A binder for this bacteriocin immunity protein from Thermoprotei has to fit a chemically mixed, largely helical surface. Aromatic rings and greasy side chains lie beside charged groups, so covering the nonpolar parts risks stripping water from polar atoms that then need new partners. The binder here is a 112-residue nanobody, numbered straight along its chain rather than by an antibody scheme. Every structure and outcome below is computed, and none has been checked by experiment.

Target: MNSLEKKKNEIIRLIDDSKQNGRKIAFYSDPLVVEILDKIYELWEKNNREGIPLDYASPDQIDVLYNLALKYSRVSDSEAWALYLRRTVYGTEKENESKNKKSRLRSFLRFI

Starting nanobody: EVQLVESGGGLVQAGGSLRLSCVASGITSFRWLMAWYRQPPGNERDWVATIILANTFYADSVKGRFTVSRDNAKNTLYLQMNSLEPEDTATYYCWDLKNRIWGQGTLVTVSS

Computed backbone of the complex, before any changes:
């Protein structure tokens, strides 16, 4: 009945309970999710891991996570994996080689 | 700054096992998404396994043979590789999403 608790439960249902592995990996690799989870997991650990990490999120953070969970719940599995690869391969670091990033992306997609 | 150092690679006969380690230094926050990739000689870097919180994901080619895990107290990511095949010969890299960095790699050679 609590609106905030309903959103927390929906995030868990859409992401953690999903059988779609692409959805999970795309959600957890989203830059906004990374930023929020970094903060709330730190709080959760400081509080002896009582409850779940979502219990330490502000209402605004829950709204962001909820909207992103909805977004990724509507993305196809192949698109979700492509998003994840973009976030890992193209953002890897500051070196001189650009061709390897393109090849790596195509290779990763073959495994989906 | 954050650095990743892989170790545990070496020469092993087909059917053998190895455990790879990736030690992270300079860590100030919890890392919930880390991955293993591998680059076979003369080929593209391919995804092997990803760990997100308590969830693990594997490429089809290694599923059932490889296990990714981590020890947060030691800032160490592991890859247990069993039933190794010559096709598993590659340089293995760990990846940290939060800092978008790779390690320098550790070579695994599986002889027939």
């Amino acid at each position: 009945m609590n609106s905030l608790e309903k959103k927390k439960n929906e995030i868990i249902r859409l992401i953690d309970d999903s059988k779609q592995n692409g959805r999970k990996i795309a959600f957890y690799s989203d830059p906004l999710v990374v930023e929020i989870l970094d903060k709330i997991y730190e709080l959760w650990e400081k509080n002896n891991r009582e409850g779940i990490p979502l219990d330490y999120a502000s209402p605004d953070q829950i709204d962001v996570l909820y909207n992103l969970a909805l977004k990724y719940s509507r993305v196809s599995d192949s698109e979700a994996w492509a998003l994840y690869l973009r976030r890992t391969v193209y953002g890897t670091e500051k070196e001189n080689e650009s061709k390897n990033k393109k090849s790596r992306l195509r290779s990763f997609l073959r495994f989906i | 700054e954050v650095q990743l150092v892989e170790s545990g690679g070496g020469l092993v006969q087909a059917g053998g096992s190895l455990r790879l380690s990736c030690v992270a230094s300079g860590i100030t926050s919890f890392r919930w998404l880390m991955a293993w990739y591998r680059q076979p000689p003369g080929n593209e870097r391919d995804w092997v396994a990803t760990i997100i919180l308590a969830n693990t994901f594997y490429a089809d080619s290694v599923k059932g043979r490889f296990t990714v895990s981590r020890d947060n107290a030691k800032n160490t990511l592991y890859l247990q590789m069993n039933s190794l095949e010559p096709e598993d010969t590659a340089t293995y890299y760990c990846w940290d999403l939060k800092n978008r960095i790779w390690g320098q790699g550790t070579l695994v050679t599986v002889s027939s």

Each round mutates the parent sequence, meaning the best design up to that point, and is compared with it.

## Round 1: positions 57 and 95

When alanine in place of Phe57 (CDR2) and glutamine in place of Trp95 (CDR3) are introduced, predicted binding weakens. Position 57 trades the target's Asn21 and Lys24 for Trp81, while Gln95 only grazes the target's Thr88, where the tryptophan rested. The binder also shifts. Losing two rings plausibly costs buried surface, though their effects cannot be separated.

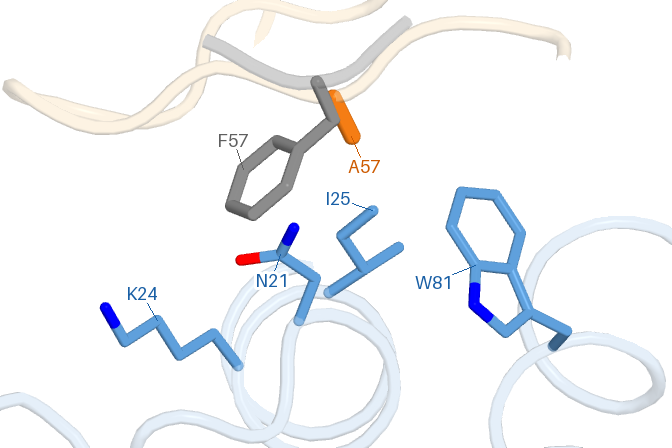
Alanine in place of Phe57 near Asn21, Lys24, Ile25 and Trp81, with the old side chain gray, the new one orange and target residues blue. Throughout, dashed lines are the polar contacts of just the one model drawn; the text follows the consensus of the predictions, so the two can differ.

## Round 2: positions 29 and 30

With glutamate in place of Ser29 and tyrosine in place of Phe30, both in CDR1, the modelled binder appears to hold just as tightly. Tyr30 keeps the contact with the target's Tyr41 and adds Glu45, while Glu29 loses the serine's faint touch on the target's Asp38. Neither mutation is kept.

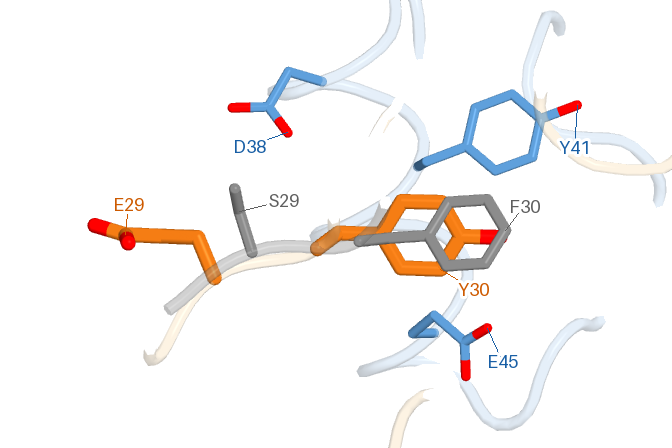
Glutamate in place of Ser29 and tyrosine in place of Phe30, with the target's Asp38, Tyr41 and Glu45.

## Round 3: position 32

Modelling tyrosine in place of Trp32, in CDR1, suggests better binding. The tryptophan lay against the target's Val34, Leu37 and Asp38. Tyrosine keeps the first two, reaches the target's Tyr28 and hydrogen-bonds to its backbone, while the binder's Thr50 settles against the target's Tyr84. A ring tipped with a hydroxyl seems to suit this greasy patch with a polar backbone partner. This becomes the parent sequence.

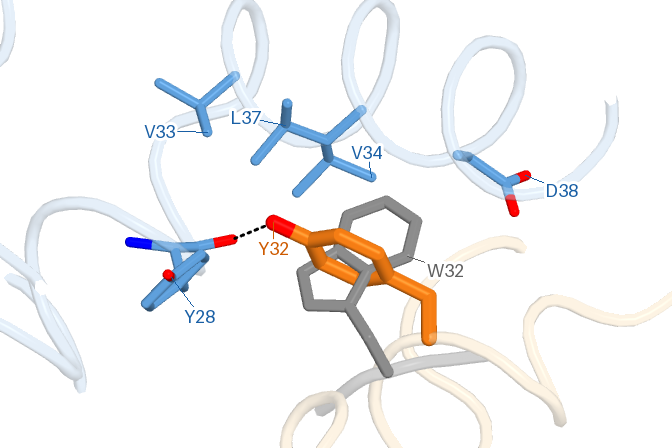
Tyrosine in place of Trp32, with the target's Tyr28, Val34, Leu37 and Asp38.

## Round 4: positions 32 and 97

What arginine in place of both Tyr32 and Leu97 (CDR3) does is sharply reduce predicted binding. Arg32 forms a salt bridge with the target's Asp38 but gives up Tyr28 and Leu37. Arg97 hydrogen-bonds to the backbone of the target's Ser29. The binder shifts, however, and its Tyr37 loses a hydrogen bond to the target's Thr88. The new polar contacts apparently cannot repay the lost fit.

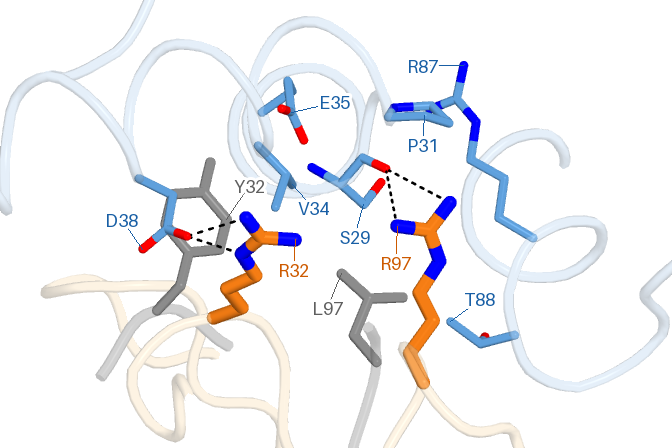
Arginine in place of Tyr32 and Leu97, with the target's Ser29, Val34, Asp38 and Arg87.

## Round 5: position 100

The variant with lysine in place of Arg100, in CDR3, is predicted to bind about as well as the parent sequence. Arginine leans on the target's Thr92 in this model, whereas lysine just brushes Arg87, and the binder's Phe57 slips off the target's Trp81. Either positive side chain seems acceptable, and arginine stays.

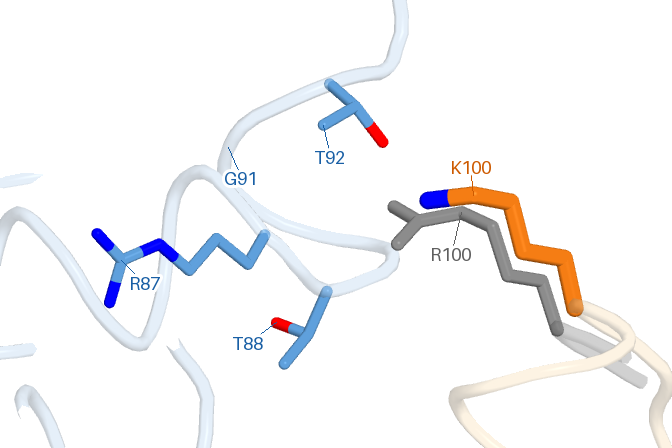
Lysine in place of Arg100, with the target's Arg87, Thr88 and Thr92.

## Round 6: position 32

Leucine in place of Tyr32 renders the binder weaker in the prediction. It still covers the target's Val34 and Leu37, but both the contact and the hydrogen bond with Tyr28 disappear, as does the binder's Thr50 packing against the target's Tyr84. Hydrophobicity alone seems insufficient here, so tyrosine stays.

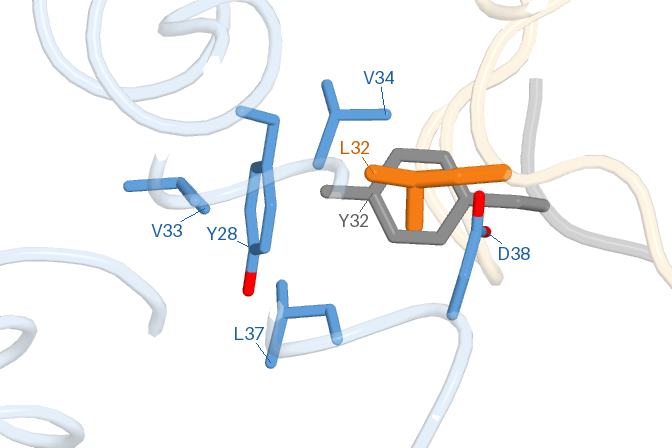
Leucine in place of Tyr32, with the target's Tyr28, Val34 and Leu37.

## Round 7: position 57

When histidine in place of Phe57 is introduced, predicted binding falls steeply. In the parent sequence, phenylalanine spans the target's Asn21, Lys24, Ile25 and Trp81. With histidine, the binder cannot be placed reliably, so there are no new contacts to interpret. A smaller, more polar ring may be a poor match for this patch.

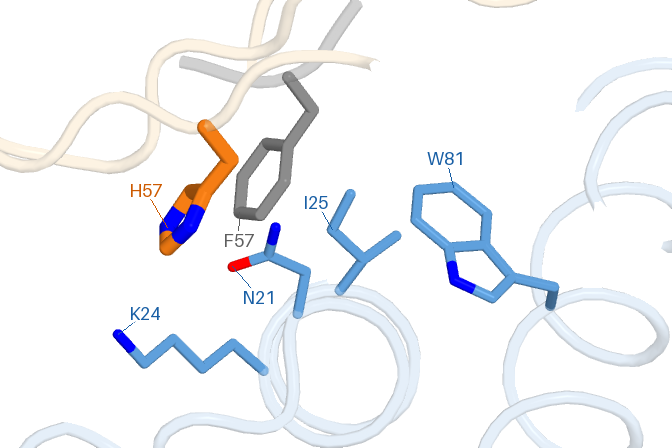
Histidine in place of Phe57, with the target's Asn21, Lys24, Ile25 and Trp81.

## Round 8: positions 33 and 59

With tyrosine in place of Leu33 (CDR1) and leucine in place of Ala59 (CDR2), predicted binding looks about the same. Position 33 moves from the target's Ser29 to Val34, and Leu59 finds the target's Phe108. Meanwhile, the binder's Tyr32 loses its hold on the target's Tyr28 and Val34. Gains and losses may cancel, and the parent sequence stands.

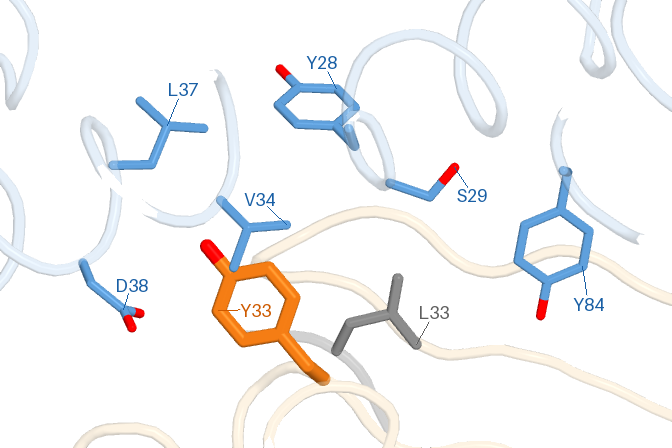
Tyrosine in place of Leu33, with the target's Tyr28, Ser29 and Val34.

## Round 9: positions 32 and 53

Modelling aspartate in place of Tyr32 with valine in place of Leu53 (CDR2) suggests much poorer binding. Asp32 makes no lasting contact, as might be expected of a short acid facing greasy residues and the target's Asp38. Val53 keeps the target's Tyr41 but swaps Tyr28 for Leu37. Both positions thus let go of Tyr28, and either could contribute to the drop.

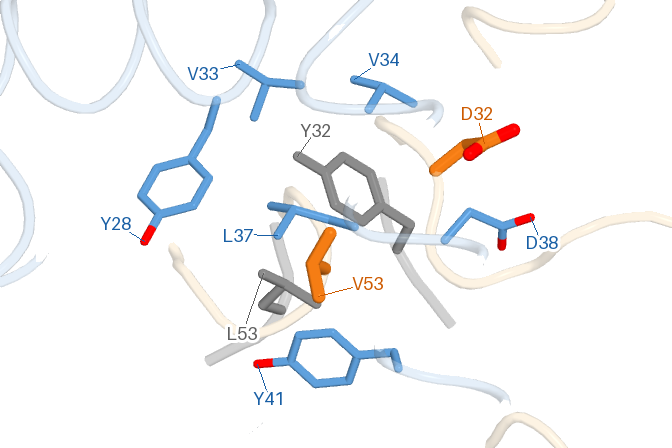
Aspartate in place of Tyr32 and valine in place of Leu53, with the target's Tyr28, Leu37, Asp38 and Tyr41.

## Round 10: positions 52 and 97

What valine in place of Ile52 (CDR2) and histidine in place of Leu97 do together is greatly boost predicted binding. Leucine only skimmed the target's Val34 and Arg87. Histidine nestles against Ser29 and Arg87 and hydrogen-bonds to the Ser29 backbone, a plausible role for a compact polar ring. Val52 keeps the target's Tyr28 while releasing Ile25, and the binder's Lys98 gains the target's Val34. The credit belongs to the pair, and both enter the parent sequence.

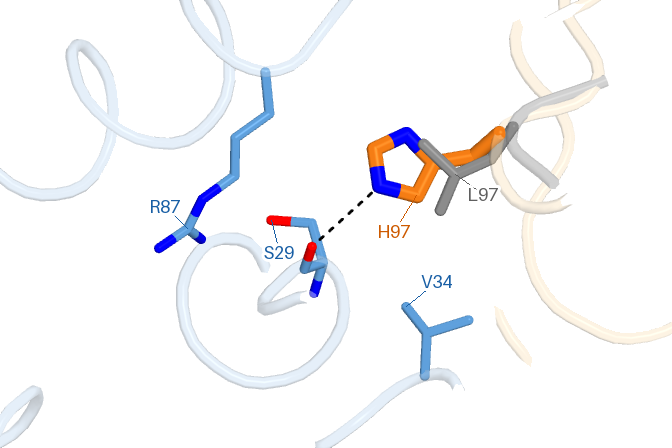
Histidine in place of Leu97, with the target's Ser29, Val34 and Arg87.

## Round 11: position 97

The variant with lysine in place of His97 is predicted to bind far less avidly than the parent sequence. The hydrogen bond to the target's Ser29 vanishes, leaving only glancing contacts with Ser29, Val34 and Arg87, and the binder shifts. A flexible chain probably fills this spot less well than a ring, and its positive charge may sit badly beside Arg87.

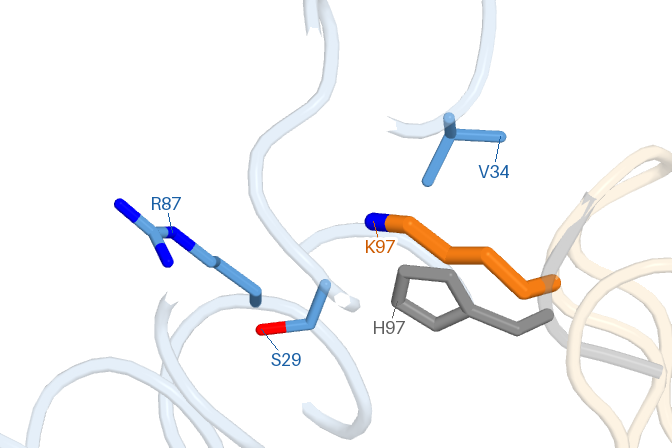
Lysine in place of His97, with the target's Ser29, Val34 and Arg87.

## Round 12: position 31

Proline in place of Arg31, in CDR1, renders the binder much weaker in the prediction. Arginine only grazed the target's Glu42 and Glu45, so direct contacts hardly explain this. The binder shifts, and its Leu53 leaves the target's Tyr28. Proline may distort the loop carrying Tyr32, or the lost attraction to those glutamates may matter.

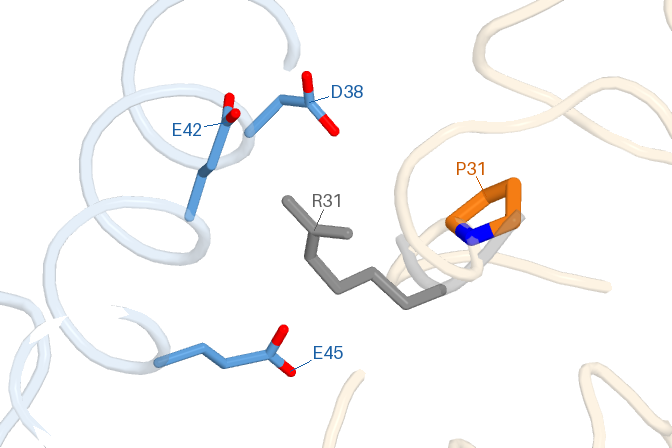
Proline in place of Arg31, with the target's Asp38, Glu42 and Glu45.

## Round 13: positions 52 and 101

When leucine in place of Val52 and valine in place of Ile101 (CDR3) are introduced, predicted binding weakens. Leu52 adds the target's Lys24 and Ile25 to Tyr28, while position 101 stays clear of the target. Yet the binder shifts, pulling its Thr50 off the target's Ile25 and its Trp47 off Tyr84. Extra bulk at 52 may unsettle its neighbors, though that mutation is not tested alone.

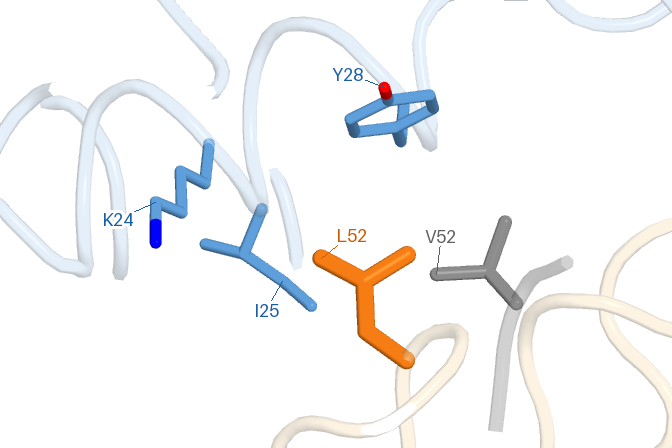
Leucine in place of Val52, with the target's Lys24, Ile25 and Tyr28.

## Round 14: positions 33 and 53

With phenylalanine in place of Leu33 and proline in place of Leu53, the modelled binder appears to hold far less tightly. Phe33 adds the target's Tyr28 and Tyr84 to Ser29, while Pro53 retains Tyr41 but loses Tyr28. The binder's Trp47 and Thr50 also part from the target's Leu85 and Tyr84, respectively. Crowding by the ring or a kinked CDR2 could be responsible.

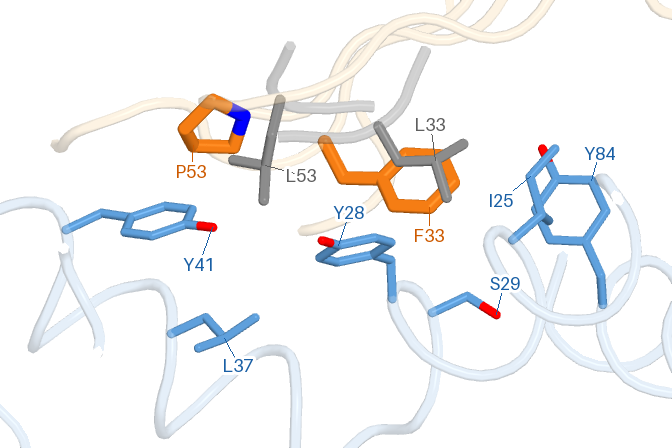
Phenylalanine in place of Leu33 and proline in place of Leu53, with the target's Tyr28, Ser29, Tyr41 and Tyr84.

## Round 15: position 55

Modelling tryptophan in place of Asn55, in CDR2, suggests unchanged binding. Asparagine brushed the target's Lys24 and Tyr28, whereas tryptophan lies against both and hydrogen-bonds to Asp16. These added contacts do not explain the flat result, and the mutation is not kept.

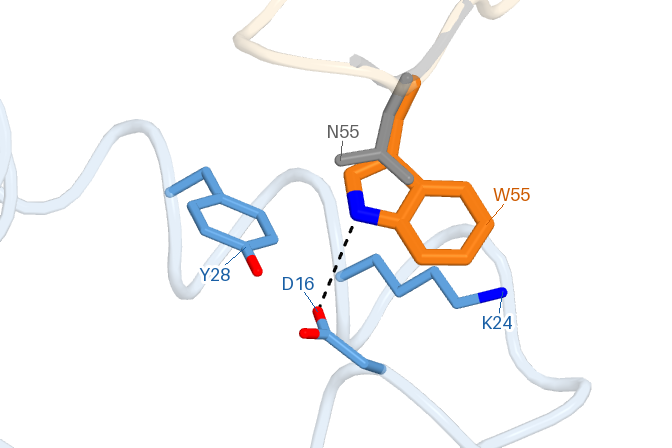
Tryptophan in place of Asn55, with the target's Asp16, Lys24 and Tyr28.

## Round 16: positions 57 and 100

What leucine in place of Phe57 and valine in place of Arg100 do is cut predicted binding sharply. Leu57 keeps the target's Asn21, Lys24 and Ile25 but misses Trp81. Val100 loses the arginine's hydrogen bond to the backbone of the target's Arg87. The binder shifts, and its Trp47 leaves the target's Tyr84 and Leu85. Either shorter side chain could be the cause.

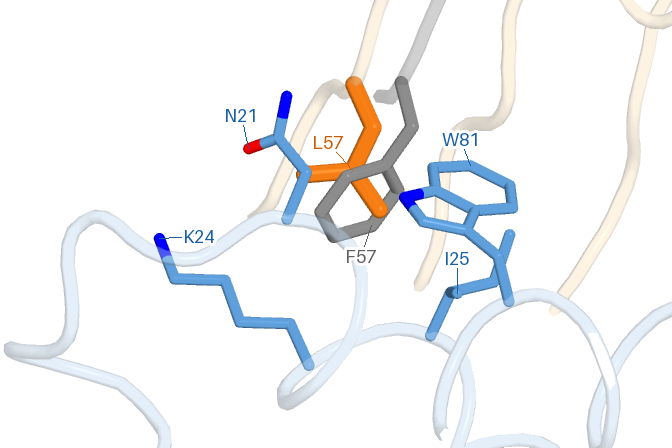
Leucine in place of Phe57, with the target's Asn21, Lys24, Ile25 and Trp81.

## Round 17: position 57

The variant with tyrosine in place of Phe57 is predicted to bind much less avidly than the parent sequence. It keeps the target's Asn21, Lys24 and Ile25 but loses Trp81. That is a small visible change for so large a drop. The added hydroxyl may find neither room nor a partner, consistent with a preference for a plain nonpolar ring.

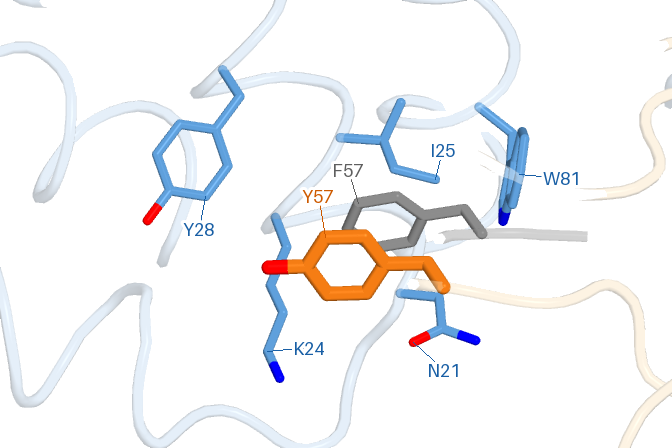
Tyrosine in place of Phe57, with the target's Asn21, Lys24, Ile25 and Trp81.

## Round 18: positions 32 and 33

Phenylalanine in place of Tyr32 with alanine in place of Leu33 renders the binder far weaker in the prediction. Lacking a hydroxyl, Phe32 loses the hydrogen bond to the target's Tyr28 and slides toward Tyr41. Ala33 drops the target's Ser29. As the binder shifts, its His97 exchanges the hydrogen bond to the target's Ser29 for one to Tyr84. This fits a role for the hydroxyl without isolating it.

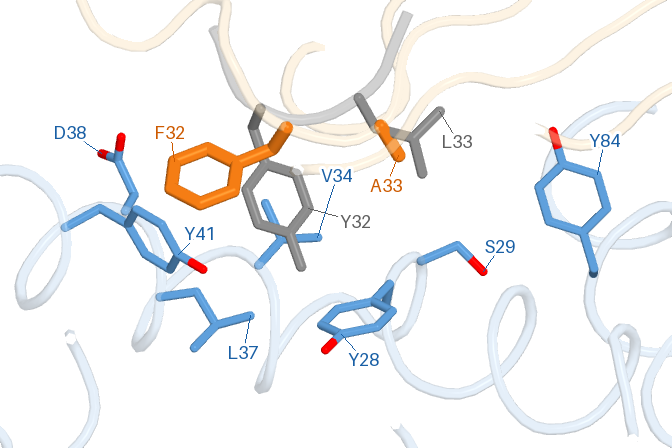
Phenylalanine in place of Tyr32 and alanine in place of Leu33, with the target's Tyr28, Ser29, Val34 and Tyr41.

## What the target wants

The best design comes from round 10 and carries tyrosine in place of Trp32, valine in place of Ile52 and histidine in place of Leu97. It is predicted to bind far better than the starting nanobody, with a confidently modelled interface.

Final nanobody: EVQLVESGGGLVQAGGSLRLSCVASGITSFRYLMAWYRQPPGNERDWVATIVLANTFYADSVKGRFTVSRDNAKNTLYLQMNSLEPEDTATYYCWDHKNRIWGQGTLVTVSS

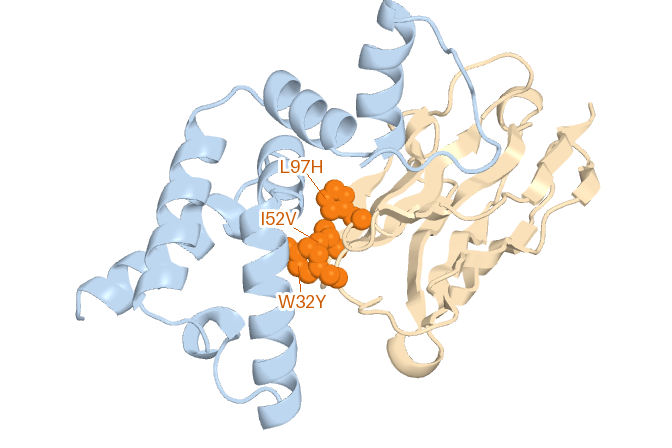
The whole final complex, with the target pale blue, the binder pale orange and side chains that differ from the start as orange spheres.

The predictions favor rings that combine close packing with a hydrogen bond to the target's backbone: tyrosine at binder position 32 for Tyr28, and histidine at 97 for Ser29. Position 57 favors phenylalanine, spanning the target's Asn21, Lys24, Ile25 and Trp81. The best design also sets aliphatic Val52 and Leu53 against the target's Tyr28, and Leu33 against Ser29.

Around these, the binder's Trp47 and Thr50 cover the target's Tyr84, its Tyr37 and Trp95 meet Thr88, and its Lys98 forms a salt bridge with Asp38. Arginine or lysine serves at binder position 100.

The predictions disfavor leucine at 32, lysine at 97, proline at 31, and histidine or tyrosine at 57. Charges at 32 and proline at 53 also fare badly, though only alongside other mutations. Extra contacts alone bring no dependable gain, so the models favor side chains that fill their own spot while leaving their neighbors seated.